# Reshaping a nanobody against the antitoxin HicB

The nanobody covered a mixed surface on the antitoxin HicB from Actinomycetaceae. Its strands displayed two leucines and a phenylalanine beside a cluster of acidic residues, while a glycine-containing loop and a stretch of helix completed the site.

Target sequence: MANEMKTYRVTVTREDGDWLGQCVEYPGALDFAPTLKKLCKGMTDAIILSADLPDDATFNIQLEAGEGLSPEIGTAFAIAKKRLELQEEKARLQEATLRSIHALREEGYSTRDIASALGITAGRVSQLAA

Starting nanobody: QVQLQESGGGLVQAGGSLRLSCAASGGTSSIYDMGWFRQAPGKEREFVAASLSRSSRTYYADSVRGRFTISRDNAKNTVYLEMNSLKPEDTAVYYCAAIKSGALRLRPPRGVDFWGQGTQVTVSS

This is the structural model for those sequences.
């Protein structure tokens, strides 16, 4: 069964060549950095401290456009959010597919019929059943 | 080595206002990210407001946004917290905090480099 990772929302603005971020759920988690990649790394550390999480905690950061950013960057952040949702759904589907292949093979269905039932190739069924 | 001294706390009726001051000595406050935190009896110290050294923006906890304003006066080496529309739930000891400039993040109470001694704010109904 696929697990959904916790997601924290970070509102970002831009000032003097830096990205500034504030976590919505933990407003004292603030940072700034010259790139969004570095900002997300710093925000991860700030959230761990603010939420009193283990040092090796993993979670997603969802960027949201703050005041003064163009609508286009906000659209890009929304696309990234949708991309993450689709990746998680894809992972859940792959897990369910594997479980279904194993169950149907135990019931005696052919590789051809399993593939047709799942909407994948017979070669893929054979690969996943190995 | 910067030292922080809060003042301006006291007793005020709900709906009232106070202005807290945090005077810095032994160094300039302008190179630090400055913040206000508060701690009510039996609760953990919580974030109230921040003014980052490299930003013209100010940051607030949701519970105080629109009511509180953080500001700096570099000539006086002092940071202020103007508190308006005070509520009984704002009752707490208020602490000034400084975090060294150049850090990658603003830390919660455990990551603060320098604390003031605190000033009591009591809001009666």
């Amino acid at each position: 069964m696929a697990n959904e990772m916790k997601t924290y929302r970070v509102t970002v603005t831009r000032e003097d060549g830096d990205w500034l971020g504030q976590c919505v759920e933990y407003p004292g988690a603030l940072d700034f950095a010259p790139t969004l990649k570095k900002l997300c790394k710093g925000m991860t550390d700030a959230i761990i401290l603010s939420a009193d999480l283990p040092d090796d905690a993993t979670f997603n950061i969802q960027l949201e456009a703050g005041e003064g950013l163009s609508p286009e960057i906000g659209t890009a952040f929304a696309i990234a959010k949708k991309r993450l949702e689709l990746q998680e759904e894809k992972a859940r589907l792959q897990e369910a597919t594997l479980r279904s292949i194993h169950a149907l093979r135990e019931e005696g269905y052919s590789t051809r019929d399993i593939a047709s039932a799942l909407g994948i190739t017979a070669g893929r069924v054979s690969q996943l059943a190995a | 080595q910067v030292q922080l001294q809060e003042s301006g706390g006291g007793l005020v009726q709900a709906g009232g206002s106070l202005r807290l001051s945090c005077a810095a000595s032994g160094g300039t406050s302008s190179i630090y990210d400055m913040g206000w935190f508060r701690q009510a009896p039996g609760k953990e110290r919580e974030f109230v407001a921040a003014s980052l050294s490299r930003s013209s923006r100010t940051y607030y906890a949701d519970s105080v946004r629109g009511r509180f304003t953080i500001s700096r006066d570099n000539a006086k080496n002092t940071v202020y917290l103007e508190m308006n529309s005070l509520k009984p739930e704002d009752t707490a000891v208020y602490y000034c905090a400084a975090i060294k400039s150049g850090a990658l993040r603003l830390r919660p109470p455990r990551g603060v480099d320098f604390w003031g001694q605190g000033t009591q704010v009591t809001v009666s109904s």

Every structure and binding effect described here was computed rather than measured. Numbering runs sequentially along each chain, without an antibody scheme. All mutations were in the binder, and each trial was built on and compared with the incumbent, the best design up to that point.

At the start, the binder's CDR2 lay against the target's strands, its CDR3 reached target Asp45, Ala46 and Leu49, and its framework Phe47 rested on target Pro27, Gly28 and Leu30.

## Leucine 52 to isoleucine, proline 108 to isoleucine

Leu52 grazed target Leu20 and Phe32, while Pro108 had no steady contact. The variant was predicted to be the weaker binder and was dropped. It could not be placed reliably, so the contacts offered no explanation.

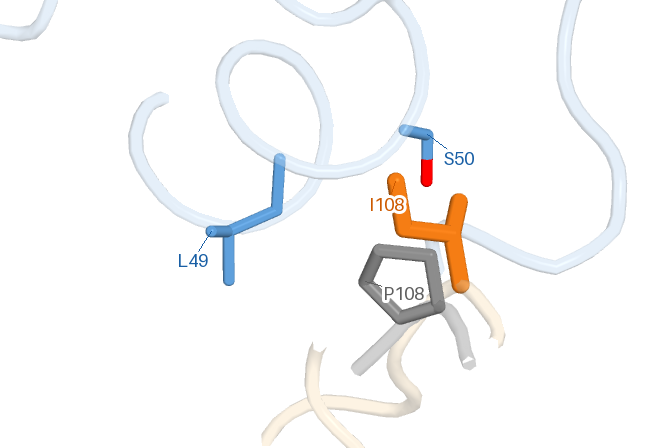
Proline 108 to isoleucine near target Leu49 and Ser50, with the old side chain gray, the new one orange and the target's residues blue. These views use one predicted model apiece and draw its polar contacts as dashes; the text goes by what most predictions agree on, which may be fewer bonds.

## Serine 56 to aspartate, proline 108 to serine

Ser56 hydrogen-bonded to target Glu15, and Pro108 lacked a regular partner. Together these mutations lowered predicted affinity and were discarded. No dependable pose emerged, though an aspartate beside Glu15 may have been repelled.

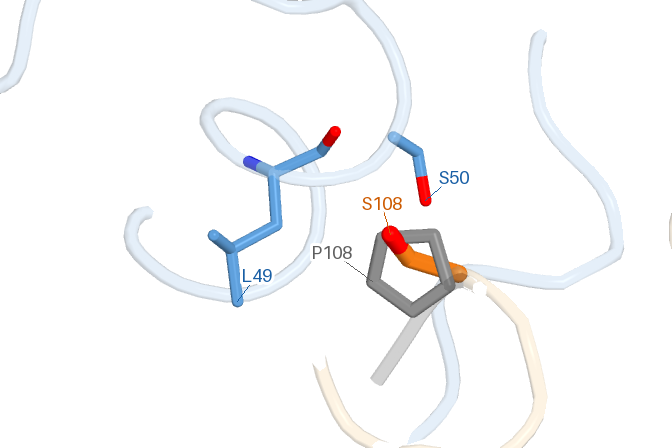
Proline 108 to serine, overlaid on the earlier pose near target Leu49 and Ser50.

## Leucine 106 to phenylalanine

Leu106 lay against target Leu30. Modelled binding seemed level with the incumbent's, and leucine stayed. Phe106 only brushed target Gly28 and Ser50, but binder Arg57 gained a salt bridge to target Glu15 and binder Arg110 met target Leu49, perhaps compensating.

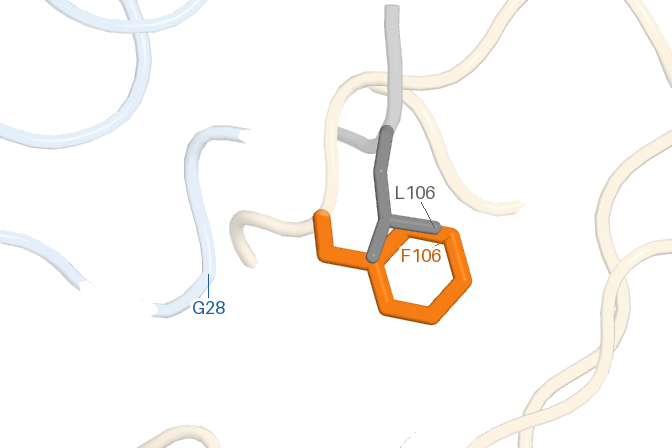
Leucine 106 to phenylalanine near target Gly28, with the old binder overlaid on the new pose.

## Tyrosine 59 to phenylalanine

Tyr59 rested on target Gln22 and Leu30. The variant was predicted to be the stronger binder and became the incumbent.

The pose shifted, and Phe59 added target Leu20 to its contacts. Binder Leu52 settled onto target Leu30 and Phe32, and binder Arg57 bonded to the backbone of target Glu15, while binder Arg54, Ser55 and Ser56 each lost a polar contact. Shedding the hydroxyl probably let the ring sit more comfortably among the leucines.

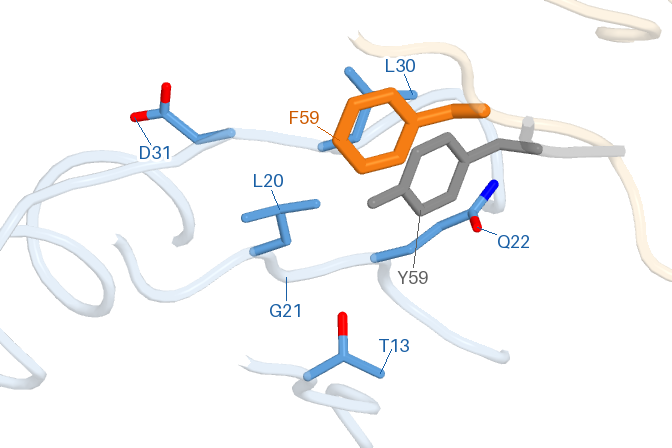
Tyrosine 59 to phenylalanine beside target Leu20, Gln22 and Leu30.

## Arginine 57 to phenylalanine, leucine 106 to methionine, arginine 107 to lysine, proline 108 to glycine

Arg57 formed salt bridges with target Glu15 and Asp18 and lay across Leu20 and Phe32. Leu106 touched target Leu30, Arg107 touched target Leu49, and Pro108 now met target Gly28 and Ser50. The set raised predicted affinity greatly, and all four mutations were carried forward.

Phe57 covered target Glu15, Asp16, Asp18, Leu20 and Phe32. Met106 and Lys107 kept their predecessors' partners, and Lys107 and Gly108 both made backbone-to-backbone hydrogen bonds with target Gly28. Aromatic packing and main-chain pairing may both have helped, but their shares could not be separated.

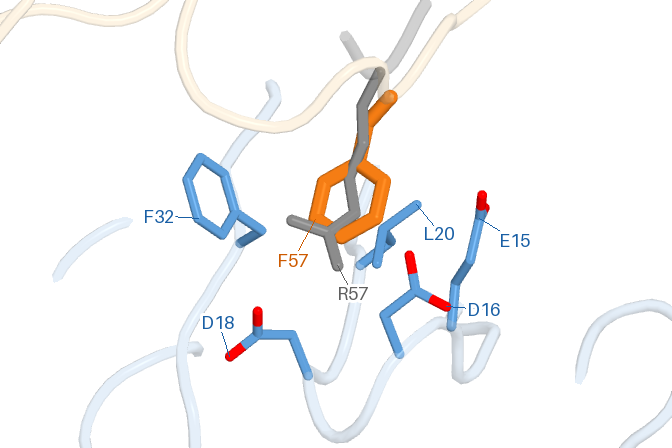
Arginine 57 to phenylalanine among target Glu15, Asp16, Asp18, Leu20 and Phe32.

## Serine 55 to isoleucine, glycine 108 to leucine

Ser55 skimmed target Phe32, and Gly108 bonded to target Gly28. Computed binding seemed far weaker than the incumbent's, so neither mutation was kept. The pose was unresolved, possibly because leucine disturbed the close approach of the backbones.

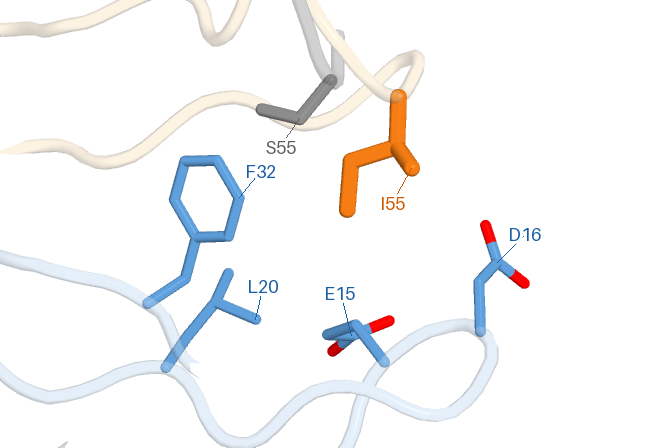
Serine 55 to isoleucine near target Glu15, Asp16 and Phe32.

## Alanine 50 to glycine, phenylalanine 57 to tryptophan, arginine 105 to threonine, lysine 107 to serine

Binder Ala50 scarcely reached target Leu30, and Phe57 covered the patch around target Leu20. Arg105 now paired with target Asp31, while Lys107 contacted target Gly28 and Leu49. The variant was predicted to be much the weaker binder and was rejected. With no trustworthy pose, removal of the Asp31 salt bridge was only one suspect.

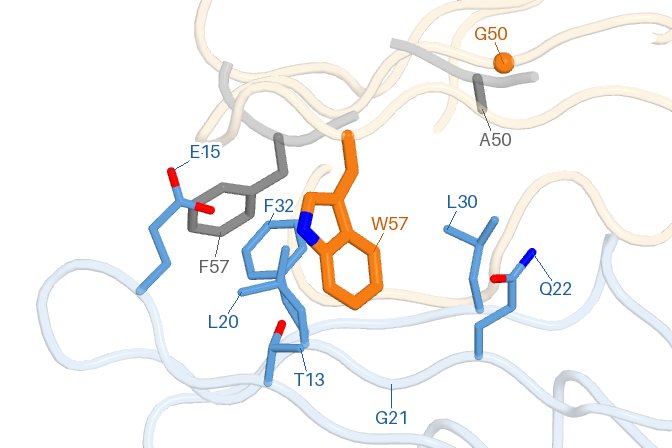
Phenylalanine 57 to tryptophan and alanine 50 to glycine near target Leu20, Leu30 and Phe32.

## Glycine 108 to isoleucine

Gly108 paired its backbone with that of target Gly28. This single mutation cut predicted affinity sharply, and glycine stayed. The variant found no convincing placement. A branched side chain probably crowded the contact or disfavored a loop shape available to glycine.

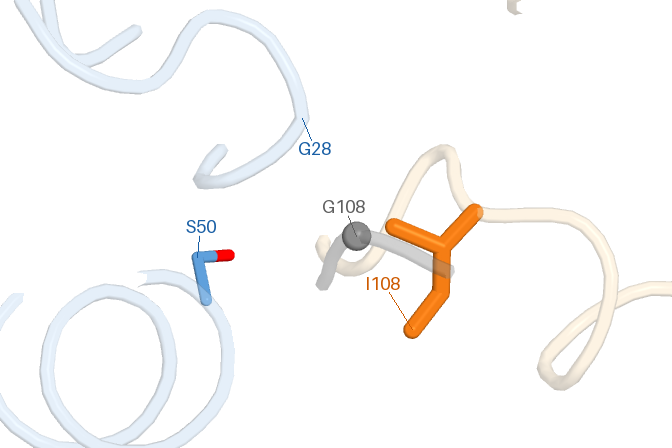
Glycine 108 to isoleucine beside target Gly28 and Ser50.

## Methionine 106 to leucine

Met106 leaned on target Leu30. Predicted binding for this reversion seemed about equal to that of the incumbent, which remained. Leu106 only grazed target Asp45, Ala46 and Leu49, so methionine was probably not essential to the earlier gain.

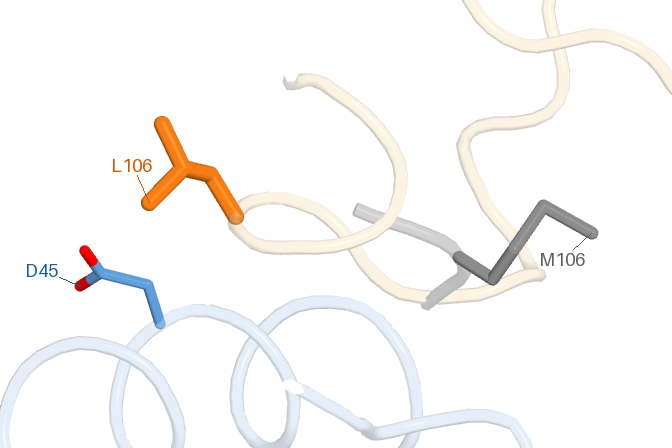
Methionine 106 to leucine near target Asp45, with the old binder overlaid on the new pose.

## Phenylalanine 57 to asparagine

Phe57 spanned the target's acidic cluster, Leu20 and Phe32. The variant was computed to be a far weaker binder and was dropped. Asn57 retained only target Glu15 and Leu20, and binder Arg65 lost a hydrogen bond to target Gln22. A small amide apparently could not replace the ring's broad face.

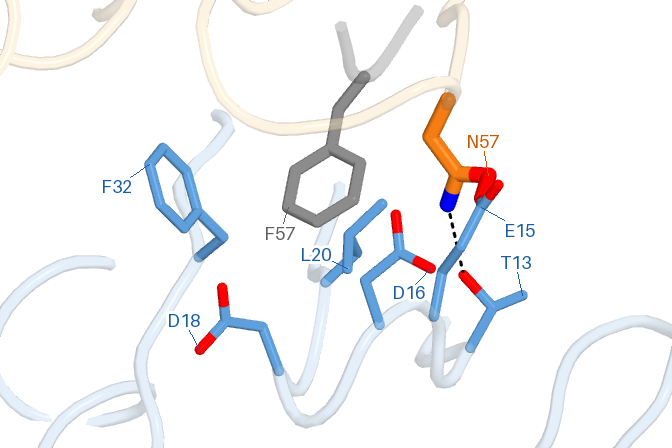
Phenylalanine 57 to asparagine among target Glu15, Asp18, Leu20 and Phe32.

## Leucine 52 to phenylalanine, serine 55 to tyrosine

Leu52 sat on target Leu30 and Phe32, and Ser55 just reached the latter. These mutations left predicted affinity essentially unchanged and were not adopted. Phe52 kept the same partners, and binder Tyr55 and Phe59 packed against target Phe32, but binder Phe57 lost target Asp16. Extra aromatic bulk seemed to bring no net benefit.

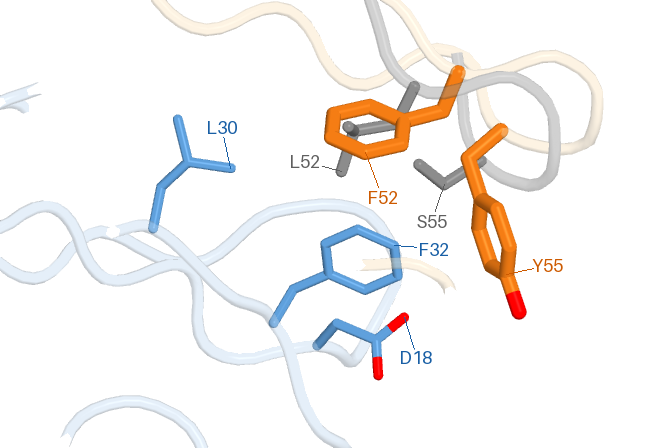
Leucine 52 to phenylalanine and serine 55 to tyrosine near target Asp18, Leu30 and Phe32.

## Phenylalanine 59 to serine, arginine 105 to tyrosine

Phe59 covered target Leu20, Gln22 and Leu30, while Arg105 engaged target Leu30 and Asp31. Modelled binding seemed far below that of the incumbent, which stood. No reliable pose was found, plausibly because a central ring and a salt bridge went together.

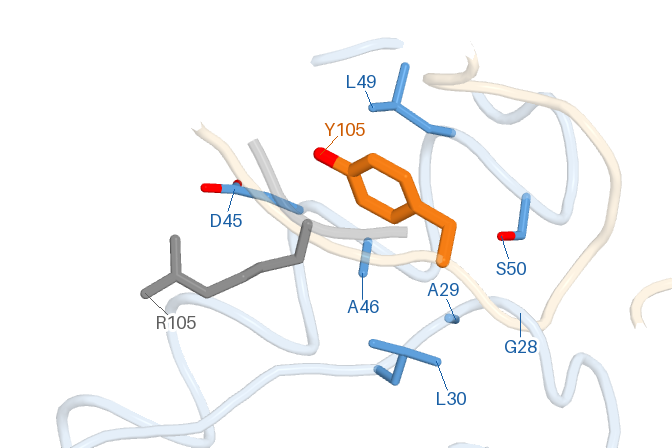
Arginine 105 to tyrosine, overlaid on the earlier pose near target Leu30, Asp45 and Leu49.

## Phenylalanine 57 to tryptophan, phenylalanine 59 to valine, arginine 105 to asparagine, arginine 110 to leucine

Both rings touched target Leu20, and Arg105 and Arg110 formed salt bridges with target Asp31 and Asp52, respectively. The variant was predicted to bind much more weakly and was discarded. Its placement was uncertain, and either altered packing or lost charges could have been responsible.

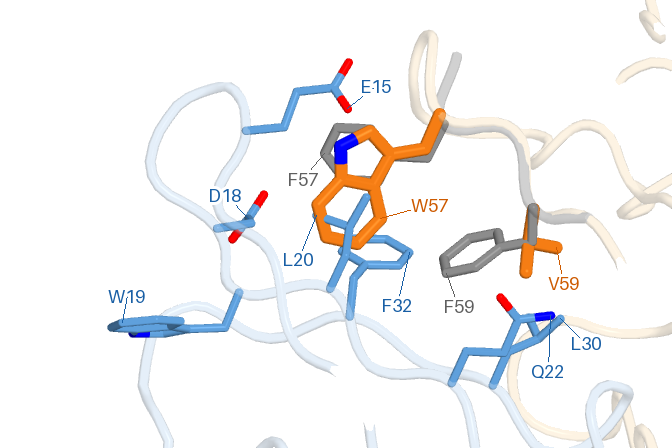
Phenylalanine 57 to tryptophan and phenylalanine 59 to valine, overlaid on the earlier pose near target Leu20, Leu30 and Phe32.

## Glycine 108 to arginine

Gly108 held its main-chain bond to target Gly28. Arginine lowered predicted affinity steeply and was not kept. The pose was again unclear. Since a flexible, charged residue fared like isoleucine, the likely problem was bulk or backbone geometry.

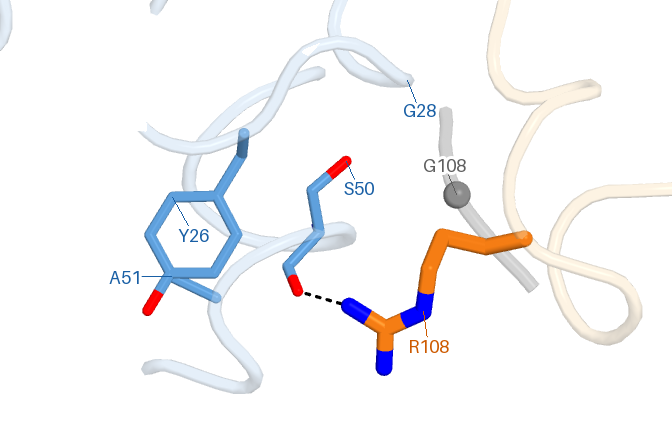
Glycine 108 to arginine near target Tyr26, Gly28 and Ser50.

## Serine 55 to lysine, phenylalanine 57 to tyrosine

Ser55 lightly touched target Phe32, and Phe57 lay against the acidic cluster without hydrogen bonding. Predicted binding seemed stronger than the incumbent's, and this variant took its place.

Lys55 formed salt bridges with target Asp16 and Asp18 and rested on Phe32. Tyr57 preserved the ring's packing while hydrogen-bonding to target Asp18 and the Glu15 backbone. The pair probably helped by supplying polar partners without giving up hydrophobic cover, though neither mutation was tested alone.

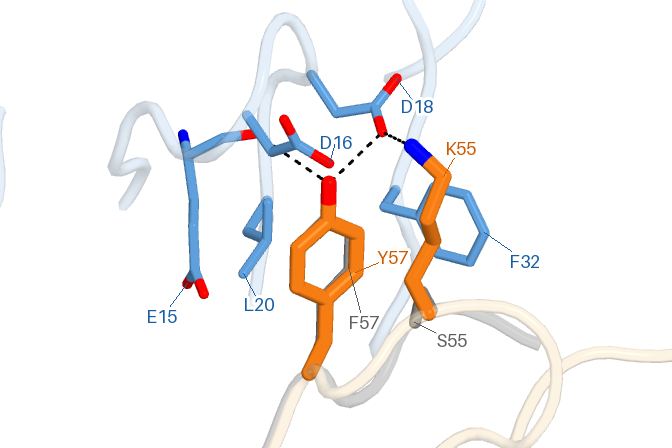
Phenylalanine 57 to tyrosine and serine 55 to lysine beside target Glu15, Asp16, Asp18 and Phe32.

## Leucine 52 to arginine, lysine 55 to glutamate, tyrosine 57 to phenylalanine, arginine 110 to lysine

Binder Leu52 touched target Leu30 and Phe32, Lys55 and Tyr57 engaged the acidic cluster, and Arg110 paired with target Asp52. The variant was predicted to be by far the weaker binder and was rejected. It had no credible pose. Glutamate facing aspartates, or arginine on a hydrophobic patch, could have been costly.

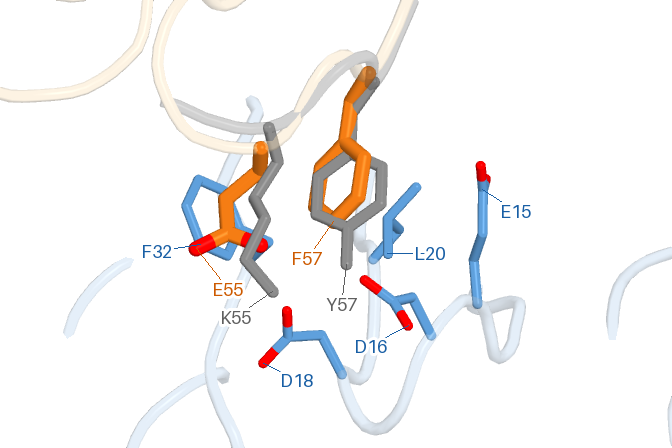
Tyrosine 57 to phenylalanine and lysine 55 to glutamate, overlaid on the earlier pose near target Glu15, Asp16 and Asp18.

## Tyrosine 57 to valine, phenylalanine 59 to tyrosine, lysine 107 to histidine, arginine 110 to lysine

Tyr57 and Phe59 covered the target's strands, Lys107 met target Gly28 and Leu49, and Arg110 held target Asp52. These mutations greatly reduced predicted affinity, and the incumbent stayed.

Val57 touched only target Leu20, and His107 lacked the bond to target Gly28. Those losses probably outweighed Tyr59's new hydrogen bond to the backbone of target Asp31 and binder Lys55's added packing on target Asp18. Lys110 preserved the salt bridge.

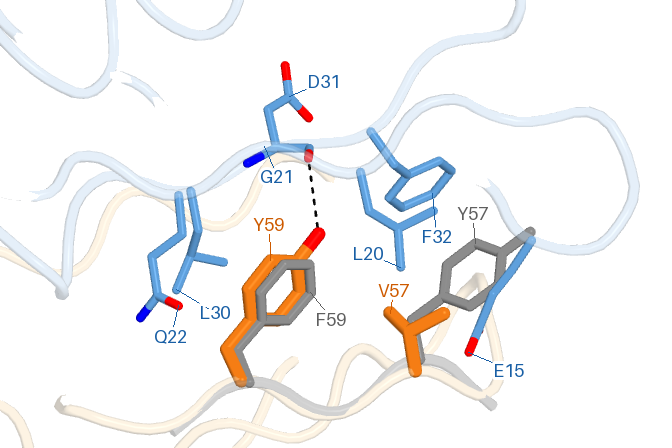
Phenylalanine 59 to tyrosine and tyrosine 57 to valine near target Leu20, Gln22, Leu30 and Asp31.

## The resulting design and what HicB asked of it

Best design overall: QVQLQESGGGLVQAGGSLRLSCAASGGTSSIYDMGWFRQAPGKEREFVAASLSRKSYTFYADSVRGRFTISRDNAKNTVYLEMNSLKPEDTAVYYCAAIKSGALRMKGPRGVDFWGQGTQVTVSS

This nanobody carried Lys55, Tyr57, Phe59, Met106, Lys107 and Gly108. It was predicted to bind far better than the starting design, with moderate confidence in the modelled interface.

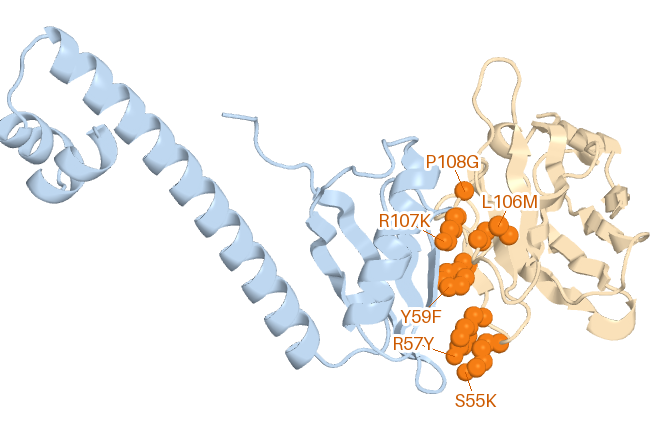
The final complex, with the target pale blue, the binder pale orange and the side chains that differ from the start as orange spheres.

In CDR2, the predictions favored phenylalanine at 59 over target Leu20 and Leu30, and a ring at 57 reaching from target Phe32 to the acidic cluster, best as tyrosine accompanied by lysine at 55. Binder Phe47 and Leu52 supplied the surrounding hydrophobic contacts.

In CDR3, they favored glycine at 108 and backbone pairing between residue 107 and target Gly28, while 106 tolerated several hydrophobic residues. Binder Arg105 and Arg110 paired with target Asp31 and Asp52, although neither was mutated alone.

The predictions argued most directly against bulk in place of Gly108 and a small polar residue at 57. On the less certain evidence of combined mutations, they also discouraged shrinking 59, tryptophan at 57, and acidic residues at 55 or 56 facing the target's own carboxylates.